# Mutations in a nanobody designed against thioredoxin domain-containing protein 17

Target, thioredoxin domain-containing protein 17: MVIKHHVEGYDNFRKFIDKFDSKGQVVHVYFCGSKLENGESWCDDCERAKPVIQQELEKADPNSHFVYVEVGDRPTWKDPNCPFRKDPKTKLMVLPTIVRWKCPQRLEGEQCEKPELVNMLFSEED

Starting nanobody, numbered sequentially along the chain: QVQLVETGGGLVQAGGSLRLSCAASGRNASRLSIAWFRQAPGTEREFVALINKYGSTEYADSVKGRFVISRDNDKNMAYLQMNSLKSEDTAIYYCGALNVLYLDPEIVANFVDYWGQGTQVTVSS

Predicted structure:
């Protein structure tokens, strides 16, 4: 099982990821709409992708890191000034998005619902 | 700025129970995760338990089933109920506060933003 981390909000994400030392291990970051009171994300696409991502994480390198990031509530995400959209290291356009951190590889939206694409991202060697 | 104060430590017989309290003060303290750590002489500080703002919990394997972490956000309190205590539970217990919802226990101490002063728990045989 991969090494998991969970943060919410842009400031907390930047504080974590800037200080975090992966010691050369691969880091994948999953960006998702924040949870509502019922425990599910306001983002339907994120909820559809969740079981696929969880299944493919079981196959991933156990030394790799997976950072689950709640980006904020729906108004926060829909604001064109959302910092996740503006930050050149994230440049998010859609939720969900999975990136290999500091690498060009990413999956966006419906791609995150496709097990073969998620597996390819998690298994790709440098 | 957040300040943390631990209370509830003391001397207890093996098999006994103690309840530790962590009082948090400061703006937005209820949005922080609270974690307990312990340190015995000659050892590194060890993760014990974490509770985040959603009430989700995580425990070290050595305390699972014996310790229960909880929180009361209205009072800005976190609690560690320690049951079935063993001599190896003897340590100074610290609460810490951090902005993450969950981190790997191996690194979580490095991301604690605020530490309490610690409270001694001594379990006698």
């Amino acid at each position: 099982m991969v090494i998991k981390h969970h943060v919410e909000g842009y400031d907390n994400f930047r504080k974590f990821i800037d200080k975090f030392d992966s010691k050369g291990q691969v880091v994948h970051v999953y960006f998702c709409g924040s949870k509502l009171e019922n425990g599910e994300s306001w983002c339907d696409d994120c909820e559809r992708a969740k079981p696929v991502i969880q299944q493919e994480l079981e196959k991933a390198d156990p030394n790799s890191h997976f950072v689950y990031v709640e980006v904020g509530d729906r108004p926060t995400w829909k604001d064109p000034n959302c910092p996740f959209r503006k930050d050149p290291k994230t440049k998010l356009m859609v939720l969900p998005t999975i990136v290999r951190w500091k690498c060009p590889q990413r999956l966006e939206g419906e791609q995150c619902e496709k097990p073969e694409l998620v597996n390819m991202l998690f298994s790709e060697e440098d | 700025q957040v300040q943390l104060v631990e209370t509830g430590g003391g001397l207890v017989q093996a098999g006994g129970s103690l309840r530790l309290s962590c009082a948090a003060s400061g703006r937005n303290a209820s949005r922080l995760s609270i974690a307990w750590f312990r340190q015995a002489p000659g050892t590194e500080r060890e993760f014990v338990a974490l509770i985040n703002k959603y009430g989700s919990t995580e425990y070290a394997d050595s305390v699972k089933g014996r310790f229960v972490i909880s929180r009361d956000n209205d009072k800005n309190m976190a609690y560690l109920q320690m049951n079935s205590l063993k001599s190896e539970d003897t340590a100074i217990y610290y609460c810490g506060a951090l902005n993450v919802l969950y981190l790997d226990p191996e690194i979580v101490a490095n991301f604690v933003d605020y530490w309490g002063q610690g409270t001694q728990v001594t379990v006698s045989s």

All structures and binding outcomes here were computed predictions, not experimental measurements.

## Leucine 101 to lysine, leucine 103 to isoleucine and phenylalanine 111 to tyrosine

These CDR3 mutations were predicted to weaken binding greatly relative to the starting design, which remained the reference. Leu101 had paired its backbone with the target's His6, Leu103 had rested on target His5 and Phe16, and Phe111 on target Phe16, Lys19 and Phe20. The variant could not be placed reliably, and no individual mutation could be blamed.

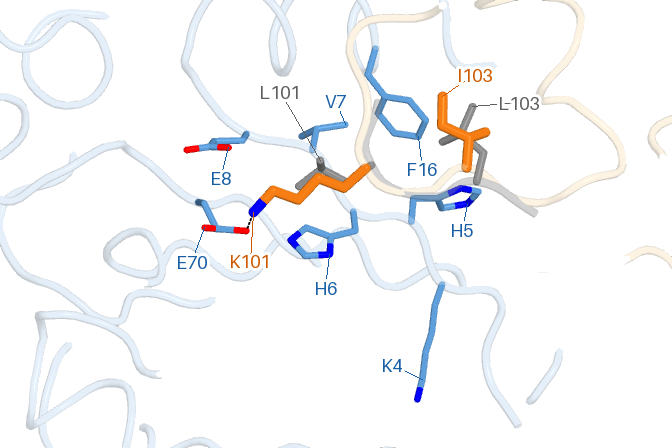
Leucine 101 to lysine and leucine 103 to isoleucine near target His5, His6 and Phe16, with old side chains gray, new ones orange and target residues blue. Throughout, dashed lines are the polar contacts of just the one model drawn; the text goes by what most predictions agree on, which may be fewer bonds.

## Leucine 103 to tyrosine

Alone, this mutation was predicted to weaken binding severely. No dependable pose remained, suggesting that the space against the target's His5 and Phe16 could not accommodate a bulky aromatic ring.

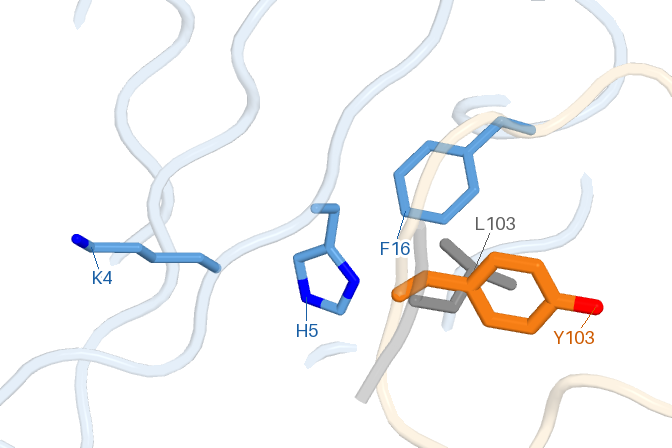
Leucine 103 to tyrosine beside target Lys4, His5 and Phe16.

## Lysine 53 to tyrosine

Predicted binding weakened with this CDR2 mutation. Lys53 had formed a salt bridge with the target's Glu8, which the neutral tyrosine only grazed. The nanobody's Arg31, in CDR1, took up a bridge to Glu8, apparently without making good the loss.

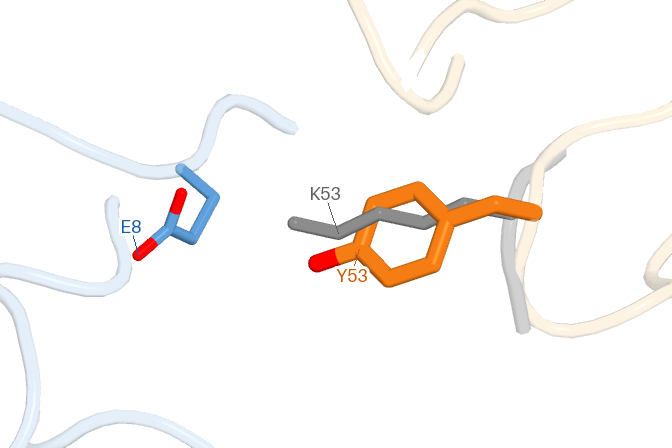
Lysine 53 to tyrosine beside target Glu8.

## Asparagine 99 to alanine

Shortening this CDR3 residue was predicted to weaken binding, leaving the starting design as the reference. Asn99 had brushed the target's Asn12 and Lys15, and alanine brushed only Asn12. Such marginal contacts explained little.

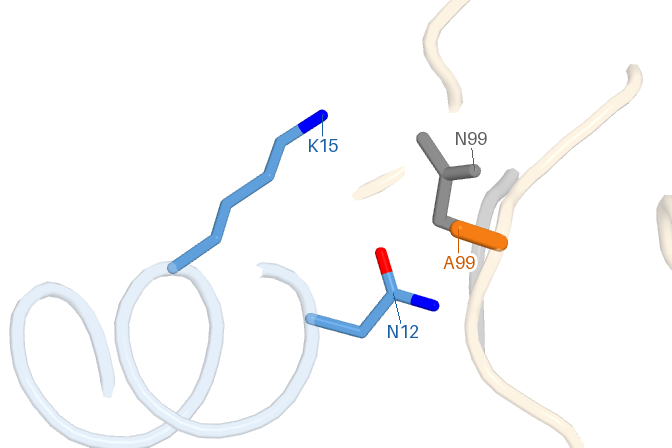
Asparagine 99 to alanine near target Asn12 and Lys15.

## Leucine 103 to valine, aspartate 104 to glycine and isoleucine 107 to tyrosine

Together, these CDR3 mutations were predicted to strengthen binding, and the variant became the reference. Val103 kept leucine's contacts with the target's His5 and Phe16. Whereas Asp104 had leaned on target Ile3, Gly104 hydrogen-bonded through its backbone to target Lys4 and His5, perhaps helped by glycine's flexibility. Tyr107 retained the packing on target His5 and Phe20 and also reached His65.

Elsewhere, the nanobody's Val100 gained contact with target Phe16, while its Tyr54 lost a hydrogen bond to target Glu70. The trial did not separate each mutation's contribution.

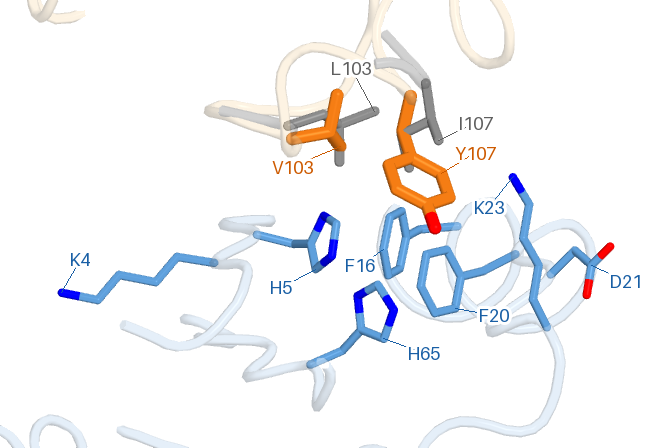
Isoleucine 107 to tyrosine and leucine 103 to valine beside target His5, Phe16, Phe20 and His65.

## Phenylalanine 111 to leucine

Leucine was predicted to weaken binding. It still met the target's Phe16 and Lys19 but no longer reached Phe20, suggesting that it filled this largely aromatic patch less well. The nanobody's Asn110 also lost its backbone hydrogen bond to target Lys19, although its Asp113 gained a salt bridge there.

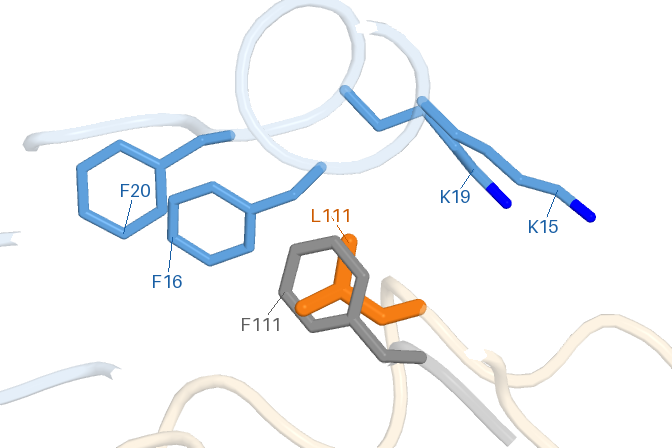
Phenylalanine 111 to leucine against target Phe16, Lys19 and Phe20.

## Asparagine 99 to glutamine, valine 103 to isoleucine and phenylalanine 111 to methionine

A large weakening of binding was predicted for this combination. Gln99 packed against the target's Asn12, which asparagine had only skimmed, while Ile103 and Met111 kept their predecessors' partners. The contacts therefore did not account for the result.

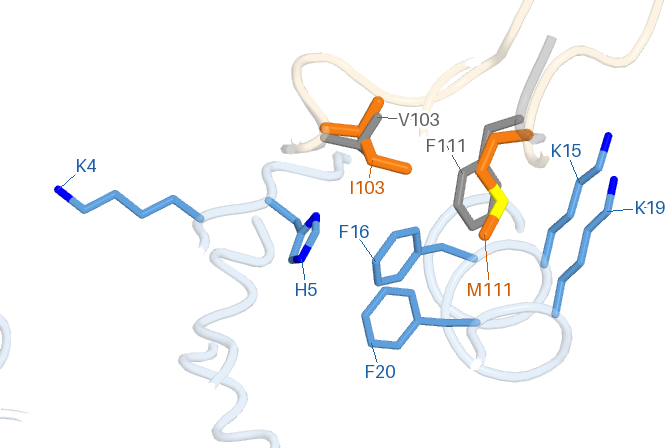
Phenylalanine 111 to methionine and valine 103 to isoleucine beside target His5, Phe16, Lys19 and Phe20.

## Tyrosine 54 to arginine

This CDR2 mutation was predicted to strengthen binding and was carried into the reference. Tyr54 had hydrogen-bonded to the target's Glu8, whereas arginine formed salt bridges with both Glu8 and Glu70. A long, positive side chain suited this acidic pair. The gain apparently outweighed the like charge of nearby target Lys35 and the loss of packing by nanobody Val100 on target Phe16 and by nanobody Leu101 on target Glu8.

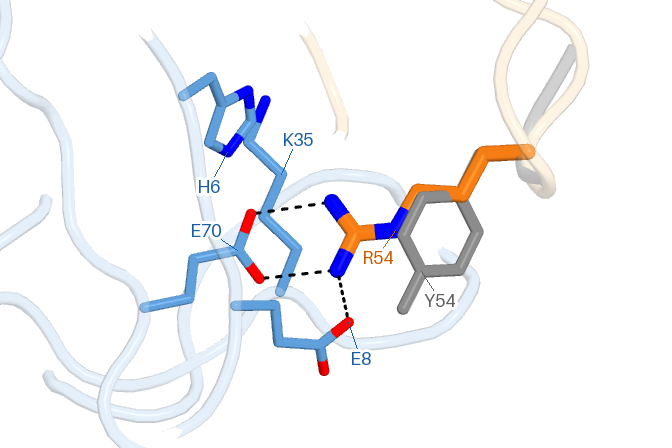
Tyrosine 54 to arginine among target Glu8, Lys35 and Glu70.

## Asparagine 99 to alanine, leucine 101 to proline and asparagine 110 to lysine

With these CDR3 mutations, predicted binding weakened sharply and no reliable pose emerged. Proline lacks an amide hydrogen and may have disrupted the backbone pairing of position 101 with the target's His6, although it was not tested alone.

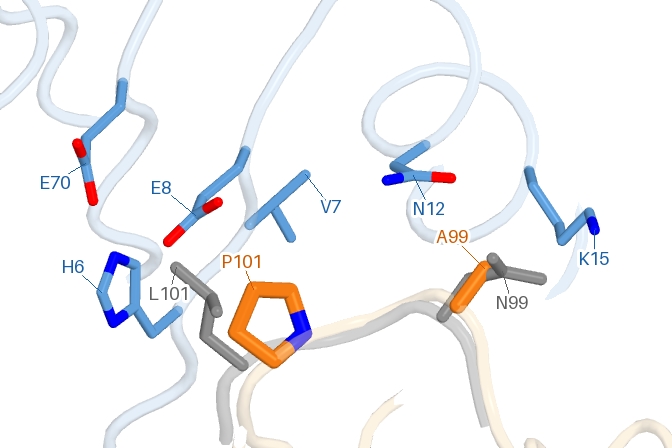
Leucine 101 to proline and asparagine 99 to alanine near target His6, Asn12 and Lys15.

## Leucine 101 to tyrosine, valine 103 to lysine and phenylalanine 111 to tyrosine

This variant was predicted to bind much more weakly than the reference, and its position on the target was uncertain. Placing a charge where Val103 had packed on the target's His5 and Phe16 was plausibly costly, but either tyrosine could have contributed.

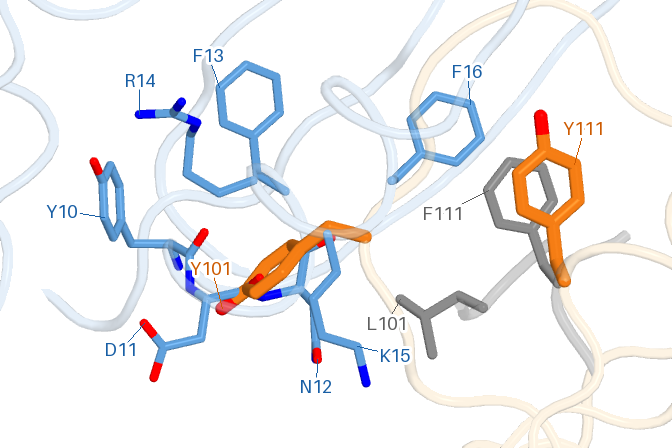
Phenylalanine 111 to tyrosine and leucine 101 to tyrosine, overlaid on the reference pose, with target Asn12, Lys15 and Phe16.

## Leucine 101 to arginine, glycine 104 to aspartate and asparagine 110 to aspartate

These mutations were predicted to weaken binding substantially. They introduced charges at positions whose backbones had bonded to the target: 101 to His6, 104 to Lys4 and His5, and 110 to Lys19. Without a trustworthy pose, the cause remained unresolved.

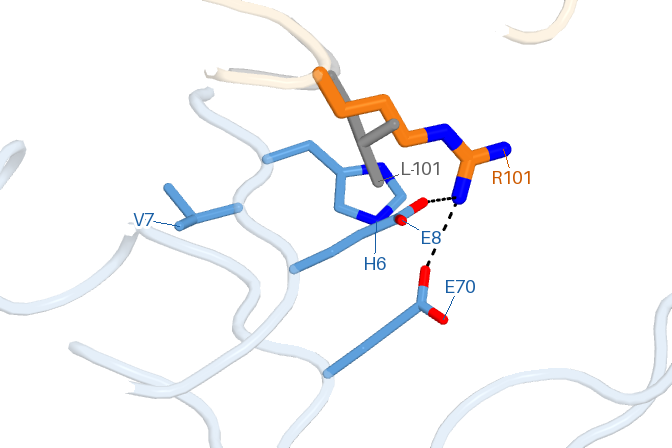
Leucine 101 to arginine near target His6, Glu8 and Glu70.

## Lysine 53 to tyrosine, glutamate 58 to leucine, asparagine 99 to alanine and asparagine 110 to lysine

Stronger binding was predicted for this set, which became the reference. Lys110 kept the backbone hydrogen bond to the target's Lys19, added one to that residue's backbone, and packed against it. Tyr53 replaced the salt bridge to target Glu8 with a hydrogen bond, while nanobody Arg31 gained a bridge to Glu8. The nanobody's Tyr107 also bonded to the backbone of target Asp21. Position 58, in CDR2, made no stable contact before or after, and Ala99 only brushed target Asn12.

Tyr53 and Ala99 had each weakened predicted binding when introduced alone into the starting design. Arg54 may now have made Lys53's charge dispensable, or the accompanying mutations may have offset their cost.

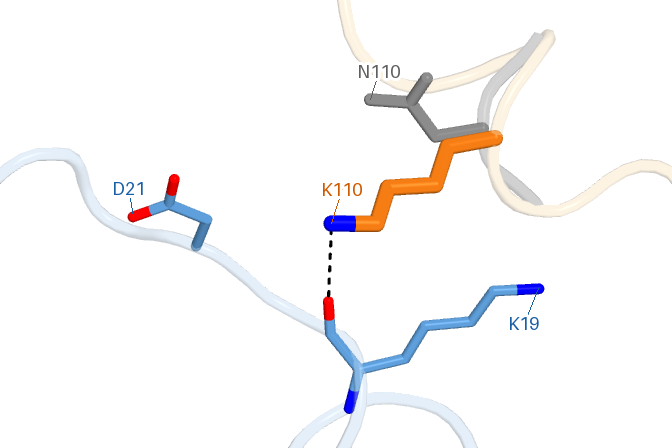
Asparagine 110 to lysine beside target Lys19 and Asp21.

## Isoleucine 34 to methionine, tyrosine 53 to arginine, leucine 101 to proline and glutamate 106 to aspartate

The combination was predicted to weaken binding markedly, and yielded no credible pose. Ile34 in CDR1 and Glu106 in CDR3 had lacked lasting target contacts. Proline at the backbone pairing with the target's His6 was again a suspect, though replacing Tyr53 beside target Glu8 could also have mattered.

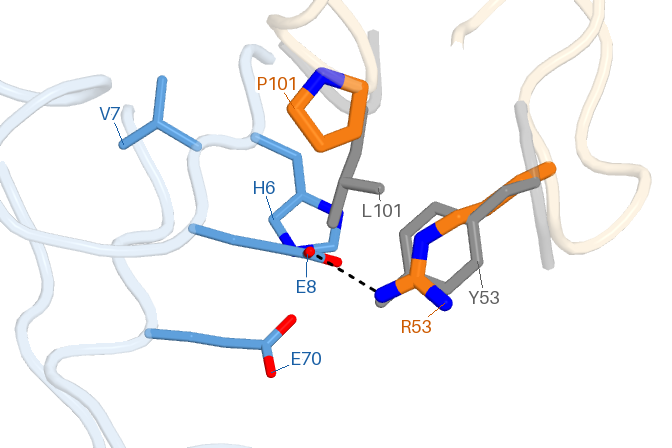
Leucine 101 to proline and tyrosine 53 to arginine near target His6, Glu8 and Glu70.

## Phenylalanine 111 to tryptophan

Enlarging this ring was predicted to weaken binding greatly. Tryptophan still touched the target's Phe16, Lys19 and Phe20, but the nanobody's Tyr107 lost its bond to target Asp21. The extra bulk may have disturbed the loop, although this small contact change hardly explained so large an effect.

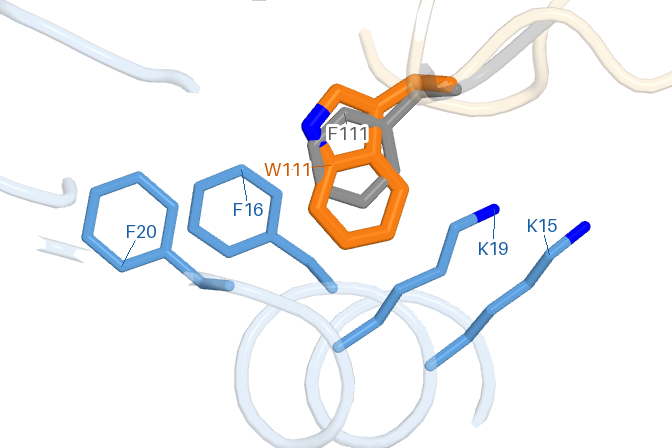
Phenylalanine 111 to tryptophan against target Phe16, Lys19 and Phe20.

## Tyrosine 53 to glutamate, leucine 101 to phenylalanine, tyrosine 107 to phenylalanine and lysine 110 to glutamate

Far weaker binding was predicted, with no well-defined pose. Glu53 may have repelled the target's Glu8, and Phe107 lacked the hydroxyl that had probably bonded to target Asp21. Neither effect could be separated from the mutations at 101 and 110.

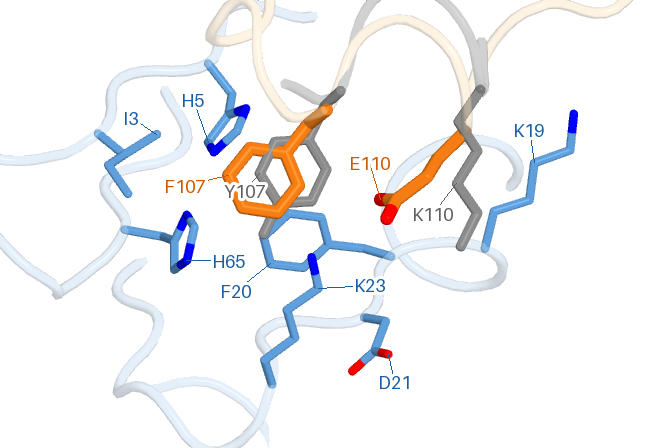
Tyrosine 107 to phenylalanine and lysine 110 to glutamate near target Lys19, Phe20 and Asp21.

## The resulting design and the target's preferences

The best design carried Tyr53, Arg54, Leu58, Ala99, Val103, Gly104, Tyr107 and Lys110. It had a confidently modelled interface and was predicted to bind far more strongly than the starting nanobody.

Final sequence: QVQLVETGGGLVQAGGSLRLSCAASGRNASRLSIAWFRQAPGTEREFVALINYRGSTLYADSVKGRFVISRDNDKNMAYLQMNSLKSEDTAIYYCGALAVLYVGPEYVAKFVDYWGQGTQVTVSS

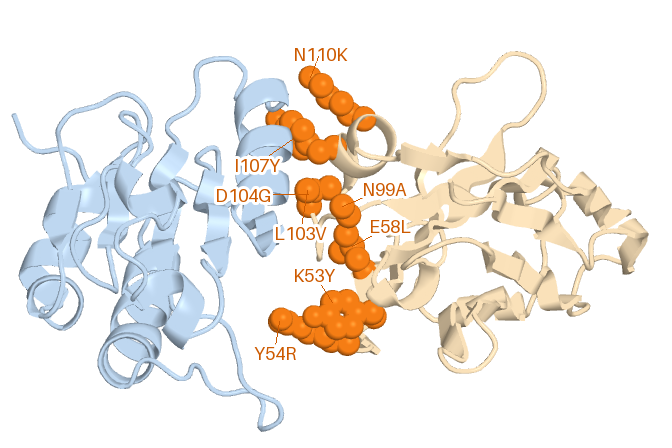
The final complex, with the target pale blue, the nanobody pale orange and side chains differing from the start as orange spheres.

The predictions favored a CDR3 whose backbone, through Leu101, Tyr102 and Gly104, paired with the target strand from Lys4 to His6. Against the target's His5, Phe16 and Phe20, they favored closely fitted side chains: a compact aliphatic residue at nanobody position 103, tyrosine at 107 and phenylalanine at 111. Positive charge at 54 suited the target's Glu8 and Glu70, supported by nanobody Arg31 and Tyr53 at Glu8. On the target helix, nanobody Lys110 engaged Lys19 and nanobody Asp113 bridged to Lys15. Of the retained mutations, only Arg54 had shown a predicted benefit on its own.

The predictions argued against tyrosine at 103 and against either leucine or tryptophan at 111. They also favored leaving Leu101 intact, since every variant that replaced it lost a reliable pose, although always alongside other mutations.